# Mutating an antibody Fv against a DUF2190 family protein

The target, a DUF2190 family protein from Eubacteriales: MNYNQIGDVTATFRTSGNVLVGDLVSLKENSTVQSAAADEEIIGVCVSKNGIYAGVQVRGGVTVACADSALKVGYRQLKAAADNKIALGTAGAYHLVVSVDTAAETAMVLL

The starting Fv, with heavy (H:) and light (L:) chains each numbered sequentially: VH: EVQLVESGGGLVQPKGSLKLSCAASGFTLSNNVMNWVRQAPGKGLEWVARILVKKMNYVTYYADSVKDRFTISRDDSQSMLYLQMNNLKTEDTAMYYCVRGNGDYWGQGTSVTVSS VL: DIQMTQSPASLSASVGETVTITCRASGNVDKYLAWFQQKQGKSPQLLVYNVNTLEDGVPSRFSGSGSGTQYSLKINSLQPEDFGSYYCQHHYSSPYTFGGGTKLEIK

The predicted pose of the binder on its target:
């Protein structure tokens, strides 16, 4: 099942540092995103770049690398981990984990 | 039955090149993250490289000791994993293992000796 | 880079004894830690992943524990087939480093 482009919401942010397409991003300051460092709150995924601006998907389905092989489907609090991965967090917003692929080390989540 | 069979090892001079291959069978390679791990004679294990799957754009990671000299790649249609090793050094001498995911399956290894 | 410091480097024990091997990570690996056994002349085999989950077919005398930066592998009631080398590895972030290994020998 493909969850991409159904209910997706993309907003434009300025970038701090070298944000790449596919990066999980966090807010650095007002209207400015950076590639998410480990333990940071994930606000979205960079889906486009134009100069110092990034298109960031803040809602909808994304496939992301997963650091936690014990991650299960359902609503989970998620954080960024190293290497552009998600991991279970203990604070912040809940995200729906739609599927987990342990062999590929990925999850499909709704932001 | 899951099998990983490495090949392409041998004796090579410093600054030379080798390409290692790993034939995978008994599982769908394209669904799995893959690694190379090495072990110098009489020494411990050293992680070398990792490659993600197609839906993660085949992103690669390397140990600092091999970065810019080694290239991990895969051919999912032929169920093959590769390690291109360039500018070889004597400290690259080791048994090289093809490793699935978090290490649930290891090949038998292929030996690489870098010596004058 | 997260380094894994494994101790002891070698250990002698008798069949029936209980031993514990430790790994200290130089940074938080957030429970992304595995243990491997390597018998002389063989490829390594996965024993434990996610700190304390036994791989299928691994005897229950093996157990893992720990969190943060400190992790342990315990082997209860050693059997002859348990002698060999043991390695921890974190899978938190690149580089996915191994510990230096522990050689477990028969006393």
């Amino acid at each position: 099942m493909n969850y991409n482009q159904i209910g997706d919401v993309t907003a434009t942010f300025r970038t701090s540092g070298n944000v790449l397409v596919g990066d999980l991003v966090s807010l650095k300051e007002n209207s400015t995103v950076q590639s998410a460092a480990a333990d940071e709150e994930i606000i979205g995924v960079c889906v486009s770049k134009n100069g110092i601006y990034a298109g960031v998907q803040v809602r909808g389905g994304v496939t992301v690398a997963c650091a936690d092989s014990a991650l299960k489907v359902g609503y989970r609090q998620l954080k960024a981990a190293a290497d552009n991965k998600i991991a279970l967090g203990t604070a912040g917003a809940y995200h729906l984990v739609v599927s987990v692929d342990t062999a590929a080390e990925t999850a499909m989540v709704l932001l | 039955e899951v099998q990983l069979v490495e090949s392409g090892g041998g004796l090579v001079q410093p600054k030379g090149s080798l390409k290692l291959s790993c034939a995978a069978s008994g599982f769908t390679l394209s669904n799995n993250v893959m690694n190379w791990v090495r072990q110098a004679p009489g020494k411990g294990l050293e992680w070398v490289a990792r490659i993600l799957v197609k839906k993660m754009n085949y992103v690669t990671y390397y140990a600092d000791s091999v970065k810019d000299r080694f290239t991990i790649s895969r051919d999912d249609s032929q169920s093959m994993l590769y390690l291109q090793m360039n500018n070889l050094k004597t400290e690259d001498t080791a048994m090289y293992y093809c490793v699935r995911g978090n290490g649930d399956y290891w090949g038998q290894g292929t030996s690489v000796t870098v010596s004058s | 880079d997260i380094q894994m410091t494994q101790s002891p480097a070698s250990l002698s024990a008798s069949v029936g004894e209980t031993v514990t091997i430790t790994c200290r990570a130089s940074g938080n690996v957030d429970k992304y830690l595995a243990w491997f056994q390597q018998k002389q002349g063989k490829s390594p085999q996965l024993l434990v992943y996610n700190v304390n989950t036994l791989e299928d077919g691994v005897p229950s005398r093996f157990s893992g524990s720990g969190s943060g930066t400190q992790y342990s592998l315990k082997i209860n009631s050693l059997q002859p087939e348990d002698f060999g080398s043991y390695y921890c590895q974190h899978h938190y972030s690149s580089p996915y480093t191994f510990g230096g290994g522990t050689k477990l020998e028969i006393k």

Every structure and binding outcome here was predicted, and none was measured.

## H:Val53 to Ile

H:Val53, in CDR-H2, packed against the target's Ala104. Engineered into the starting baseline, Ile was predicted to loosen binding greatly. It still touched Ala104, but nearby H:Lys55 lost its salt bridge to the target's Asp101 and its packing on Thr106. The extra carbon may have crowded the loop.

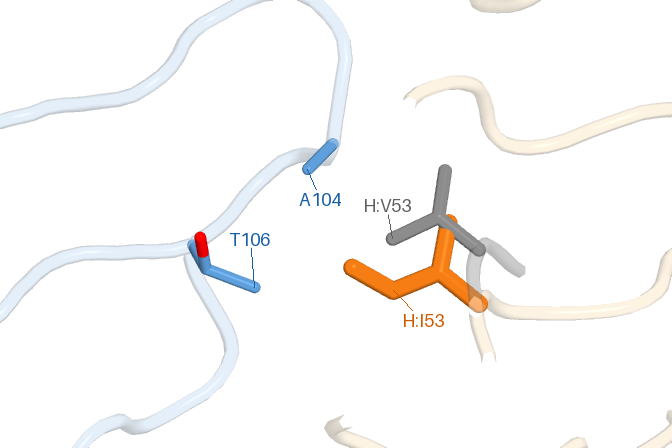
H:Val53 to Ile beside Ala104 and Thr106, with the old side chain gray, the new one orange and target residues blue. Here and below, any dashes link polar atoms that lie close in one sampled model; the text counts only contacts that most of the models share.

## H:Val33 to Pro, H:Arg50 to Glu, L:Ser94 to Tyr, L:Tyr96 to Trp

H:Val33 shared a backbone hydrogen bond with Ala103, H:Arg50 paired with Glu105, and both light-chain residues hydrogen-bonded to Asp83. Following these mutations, predicted binding was far weaker. No reliable pose emerged. Glu plausibly repelled Glu105, though no single mutation could be blamed.

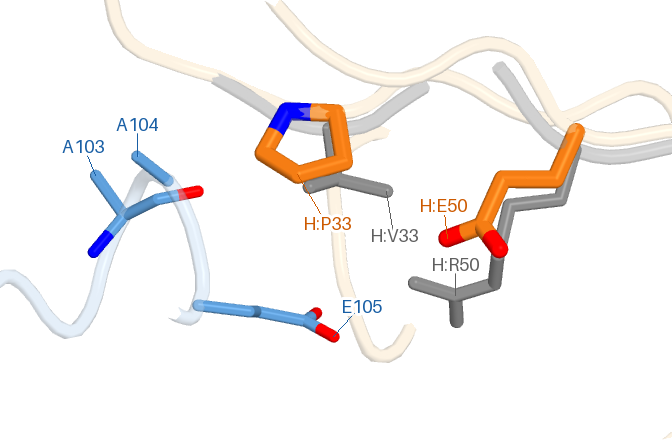
H:Val33 to Pro and H:Arg50 to Glu, overlaid on the earlier pose near Ala103, Ala104 and Glu105.

## L:Tyr49 to Arg, L:Ser94 to Pro

Framework residue L:Tyr49 grazed Ser69, while the backbone of L:Ser94 in CDR-L3 bonded to Asp83. The verdict on this pair was much worse predicted binding. Its placement was uncertain. Proline has no amide hydrogen and may have broken the Asp83 bond, but Arg could also have contributed.

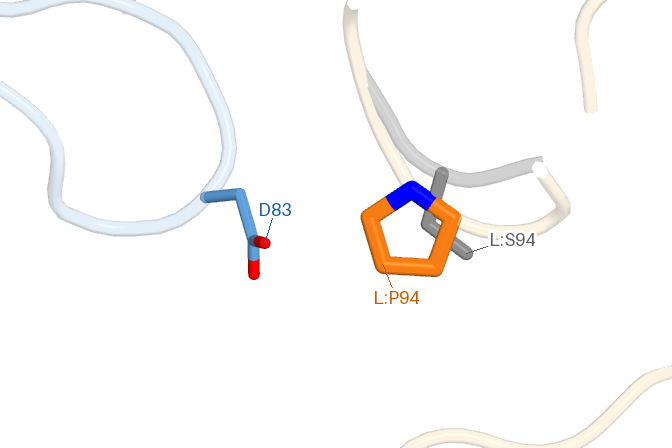
L:Ser94 to Pro beside Asp83.

## H:Asn102 to Lys, L:Tyr32 to Val

H:Asn102 in CDR-H3 brushed Glu105, and L:Tyr32 in CDR-L1 rested on Ala67 and Asp68. Bearing both mutations, the binder was predicted to bind more strongly and became the baseline. Lys lightly touched Asp68 and Glu105, Val kept only Ala67, and the L:His91 backbone gained a bond to Lys85. Positive charge may have suited those acids, although neither mutation was tested alone.

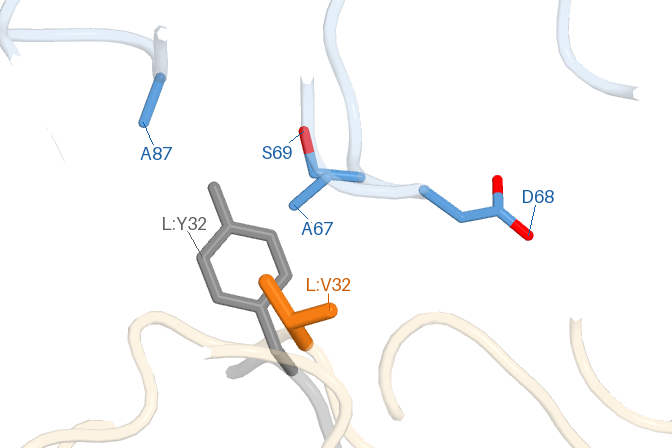
L:Tyr32 to Val near Ala67, Asp68, Ser69 and Ala87.

## L:Thr53 to Asp

L:Thr53, in CDR-L2, had no consistent target contact. With Asp under evaluation, modelled binding was about as tight as before, and the baseline stood. Asp found no partner either, which probably explained the indifference.

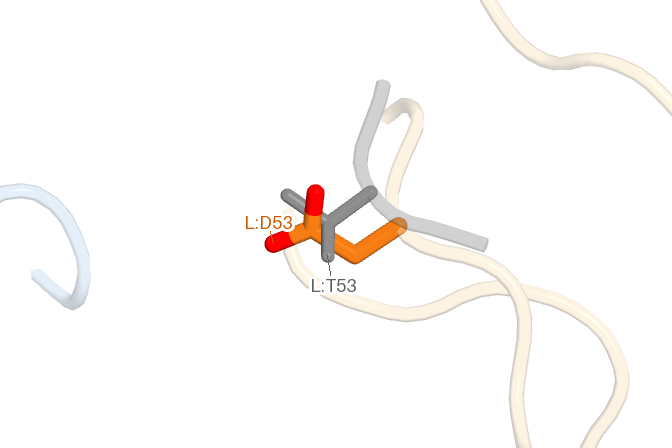
L:Thr53 to Asp, with no target residue close enough to draw.

## H:Val33 to Pro, H:Lys55 to Leu, L:Tyr92 to Leu, L:Tyr96 to Gly

H:Val33 held Ala103, H:Lys55 paired with Asp101, L:Tyr92 lay against Ala81, and L:Tyr96 bonded to Asp83 and Lys85. Introduced together, the mutations sharply loosened predicted binding. The model could not place this mutant confidently, perhaps because both chains surrendered polar contacts at once.

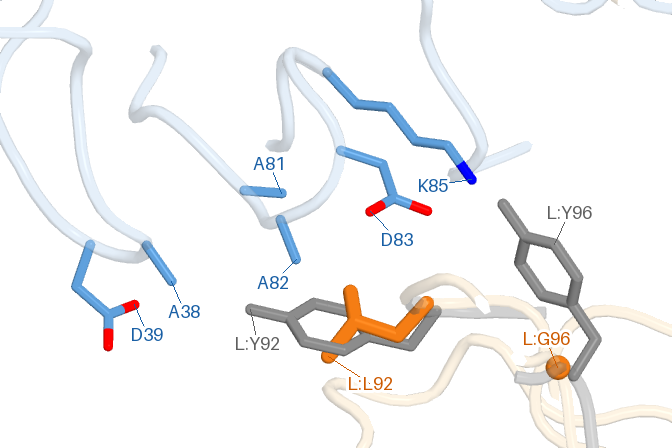
L:Tyr92 to Leu and L:Tyr96 to Gly near Ala81, Asp83 and Lys85.

## H:Lys55 to Glu

H:Lys55 formed a salt bridge with Asp101 and leaned on Thr106. After the charge reversal, the binder was expected to bind more weakly. The pose shifted, and Glu packed on Thr63 instead. In this background, that contact apparently did not repay the lost salt bridge.

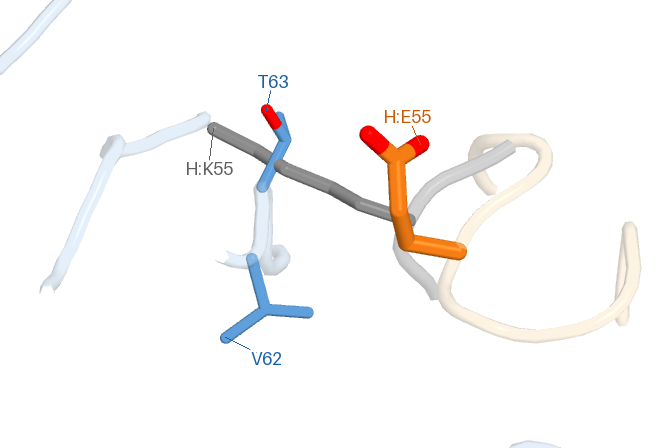
H:Lys55 to Glu near Val62 and Thr63, with the old binder overlaid on the new pose.

## H:Asn32 to Gln, L:Tyr92 to Glu

H:Asn32 in CDR-H1 only skimmed Ala103, and L:Tyr92 packed on Ala81. This mutant came out worse in predicted binding. Gln settled against Ala103, while Glu bonded to Lys85 through its backbone. Losing the aromatic packing may have outweighed these gains, but the contacts did not settle it.

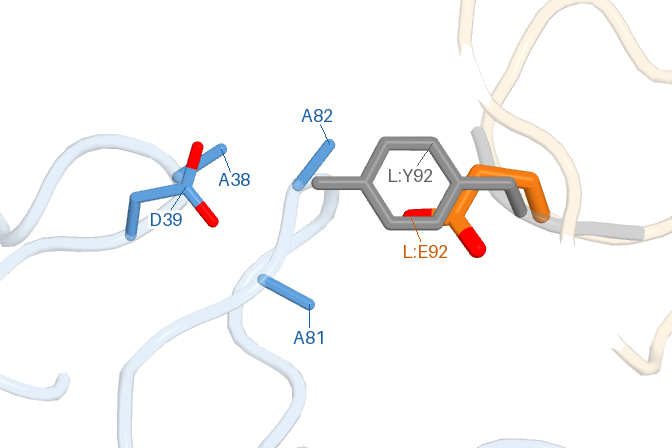
L:Tyr92 to Glu near Ala38, Asp39, Ala81 and Ala82.

## H:Asn31 to Trp, H:Arg50 to Leu

H:Asn31 bonded to Ala104, backbone to backbone, and H:Arg50 formed a salt bridge with Glu105. Carrying both mutations, the binder was predicted to bind far less strongly. Trp kept the backbone bond, but Leu made no lasting contact, and L:His91 switched from Lys85 to Glu105. The missing salt bridge was the likelier cause, though it was not isolated.

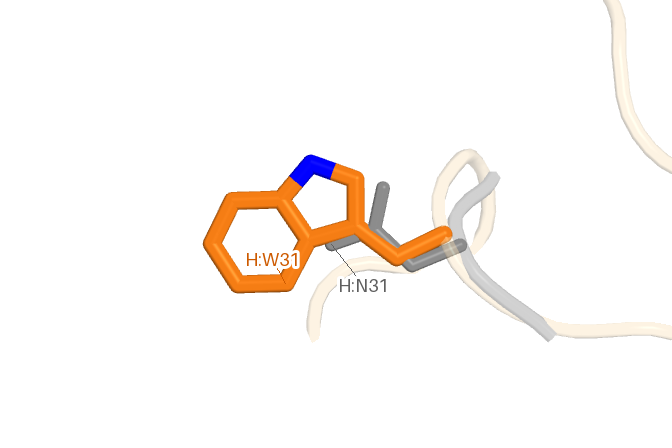
H:Asn31 to Trp, with no target residue close enough to draw.

## H:Val33 to Asp, H:Gly101 to Glu, H:Lys102 to Val, L:Tyr96 to Trp

H:Val33 packed on Ala104 and Glu105, H:Gly101 and H:Lys102 grazed Glu105, and L:Tyr96 bonded to Asp83 and Lys85. This combination was a much looser predicted binder than the baseline. No dependable pose was found. Adding acids and removing a base around Glu105 probably created repulsion.

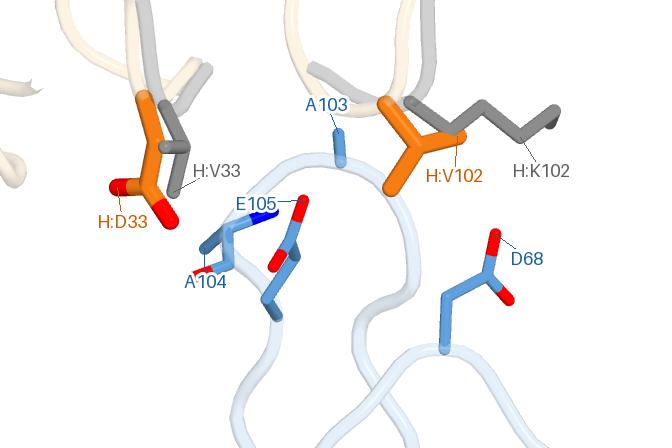
H:Val33 to Asp and H:Lys102 to Val, overlaid on the earlier pose near Asp68, Ala104 and Glu105.

## H:Val53 to Arg

H:Val53 still rested on Ala104. Built into the baseline, Arg greatly weakened predicted binding. The complex had no trustworthy arrangement. Despite the acids nearby, Arg fared poorly just as Ile had, suggesting little room for anything larger than Val.

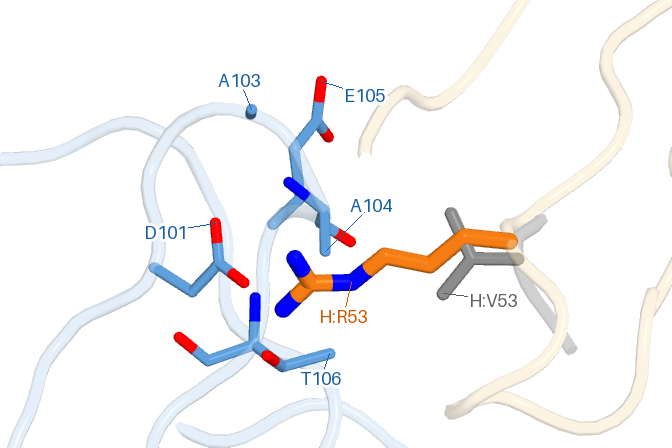
H:Val53 to Arg, overlaid on the earlier pose near Asp101, Ala104, Glu105 and Thr106.

## H:Lys55 to Glu, L:Val32 to Tyr, L:Thr53 to Asp, L:His91 to Lys

H:Lys55 paired with Asp101, L:Val32 touched Ala67, L:Thr53 had no regular partner, and the L:His91 backbone bonded to Lys85. Following these mutations, predicted binding was stronger, and this mutant became the baseline.

The pose shifted. H:Glu55 packed on Asn4, Val62 and Thr63 and hydrogen-bonded to Thr63. L:Tyr32 stayed on Ala67, L:Asp53 bonded to Ser69, and L:Lys91 formed a salt bridge with Glu105. The H:Val33 backbone moved from Ala103 to Ala104, and that of H:Asn31 from Ala104 to Thr106. Alone, H:Glu55 had hurt and L:Asp53 had been neutral, so their value probably depended on the accompanying mutations.

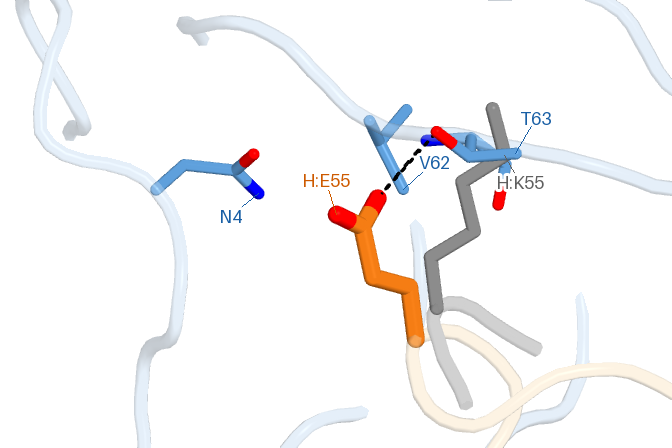
H:Lys55 to Glu near Asn4, Val62 and Thr63, with the old binder overlaid on the new pose.

## H:Asn31 to Asp

The H:Asn31 backbone now bonded to Thr106. The result for Asp was worse predicted binding. The pose moved, returning H:Asp31 to Ala104 and H:Val33 to Ala103, while H:Glu55 left Val62. Negative charge near this acidic stretch may have disfavored the newer arrangement.

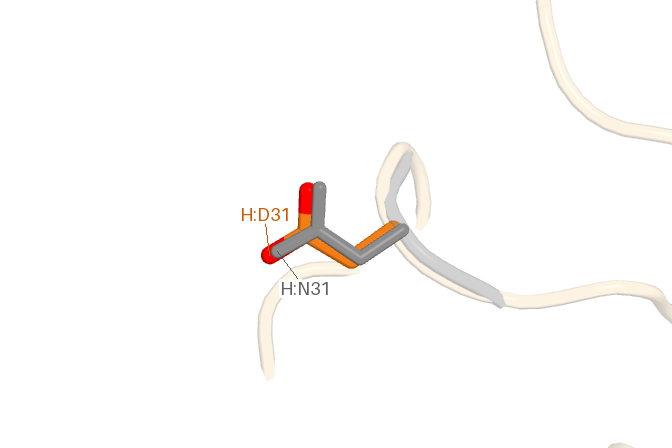
H:Asn31 to Asp, with the old binder overlaid on the new pose and no target residue close enough to draw.

## H:Asp104 to Ser

H:Asp104, in CDR-H3, made only glancing contact with Ala103. With Ser there, the binder was predicted to bind more strongly and became the baseline. Ser had no persistent contact, so direct interactions did not explain the gain. Removing an acid may have eased repulsion from the target's Asp101 and Glu105.

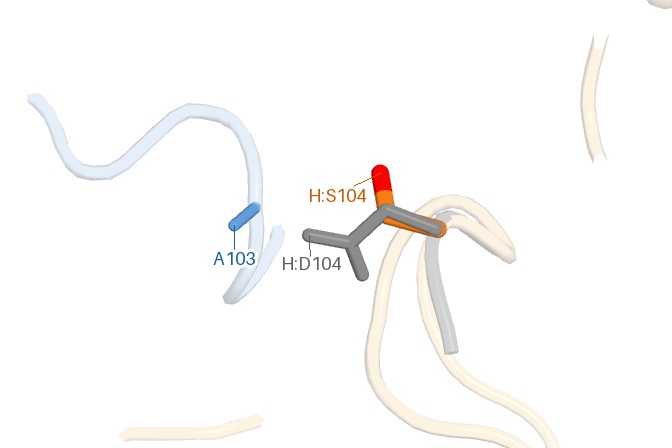
H:Asp104 to Ser near Ala103.

## H:Gly101 to Asp, L:Tyr32 to Trp, L:Ser94 to Tyr, L:Tyr96 to Phe

H:Gly101 brushed Ala103 through Glu105, L:Tyr32 packed on Ala67, and L:Ser94 and L:Tyr96 bonded to Asp83. Evaluated together, these mutations gave a far looser predicted binder. Its pose was unresolved. Added bulk, an acid near Glu105 and Phe's missing hydroxyl were all plausible causes.

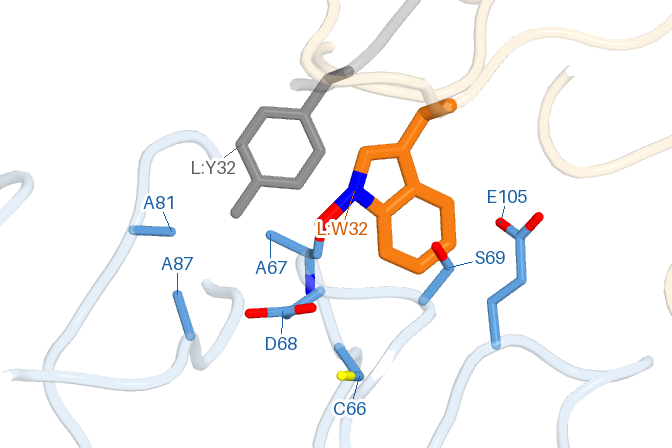
L:Tyr32 to Trp near Ala67, Asp68, Ser69 and Glu105.

## H:Asn57 to Tyr, L:Tyr92 to His

H:Asn57 in CDR-H2 packed on Val21 and bonded to its backbone, while the L:Tyr92 backbone bonded to Lys85. Placed in the baseline, the pair roughly preserved predicted binding and was not kept. Tyr traded its hydrogen bond for packing across Val21, Gly22 and Val47, and His retained Lys85. H:Glu55 lost a bond to Thr63 and H:Met56 left Ala65, so gains and losses perhaps cancelled.

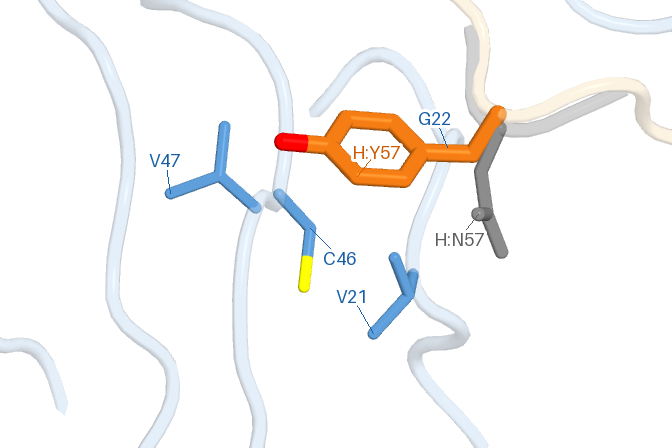
H:Asn57 to Tyr near Val21, Gly22, Cys46 and Val47.

## The final design

The best design carried H:Lys55 to Glu, H:Asn102 to Lys, H:Asp104 to Ser, L:Thr53 to Asp and L:His91 to Lys, with L:Tyr32 restored. It was predicted to bind far better than the start, with a confidently modelled interface.

Its sequence: VH: EVQLVESGGGLVQPKGSLKLSCAASGFTLSNNVMNWVRQAPGKGLEWVARILVKEMNYVTYYADSVKDRFTISRDDSQSMLYLQMNNLKTEDTAMYYCVRGKGSYWGQGTSVTVSS VL: DIQMTQSPASLSASVGETVTITCRASGNVDKYLAWFQQKQGKSPQLLVYNVNDLEDGVPSRFSGSGSGTQYSLKINSLQPEDFGSYYCQHKYSSPYTFGGGTKLEIK

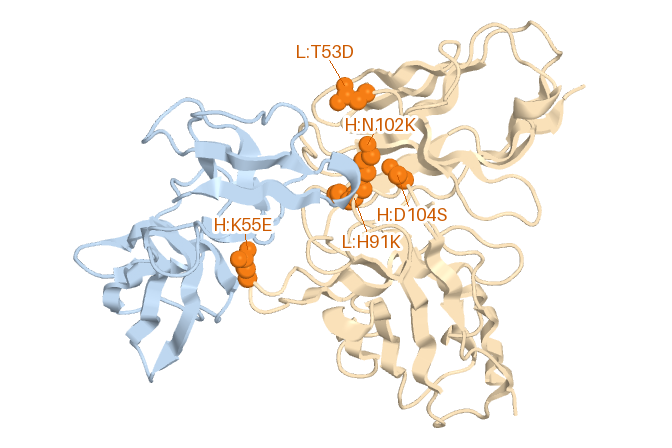
The final complex, with the target pale blue, the binder pale orange and side chains differing from the start as orange spheres.

## What this target wants

The predictions favored positive charge around the target's Glu105, with salt bridges from H:Arg50 and L:Lys91 and packing from H:Lys102. Backbone bonds from H:Asn31, H:Val33 and H:Lys102 gripped Ala103, Ala104 and Thr106, and neutral residues fared better than Asp at H:31 and H:104.

CDR-H2 favored a compact Val at H:53, with hydrophobic H:Met56 on Leu24, Val64 and Ala65. Hydrogen-bonding partners suited the remaining sites: H:Glu55 at Thr63, L:Asn50 and L:Asp53 at Ser69, and H:Tyr61, L:Tyr96 and the L:Ser94 backbone at Asp83. H:Glu55 appeared only in a favorable design when combined with light-chain mutations.

The clearest things to avoid were larger residues at H:53 and an acid at H:31. The predictions also disfavored acids at H:33 or H:101, proline at H:33 or L:94, and replacing H:Arg50 or L:Tyr96, although those warnings came only from combined mutations.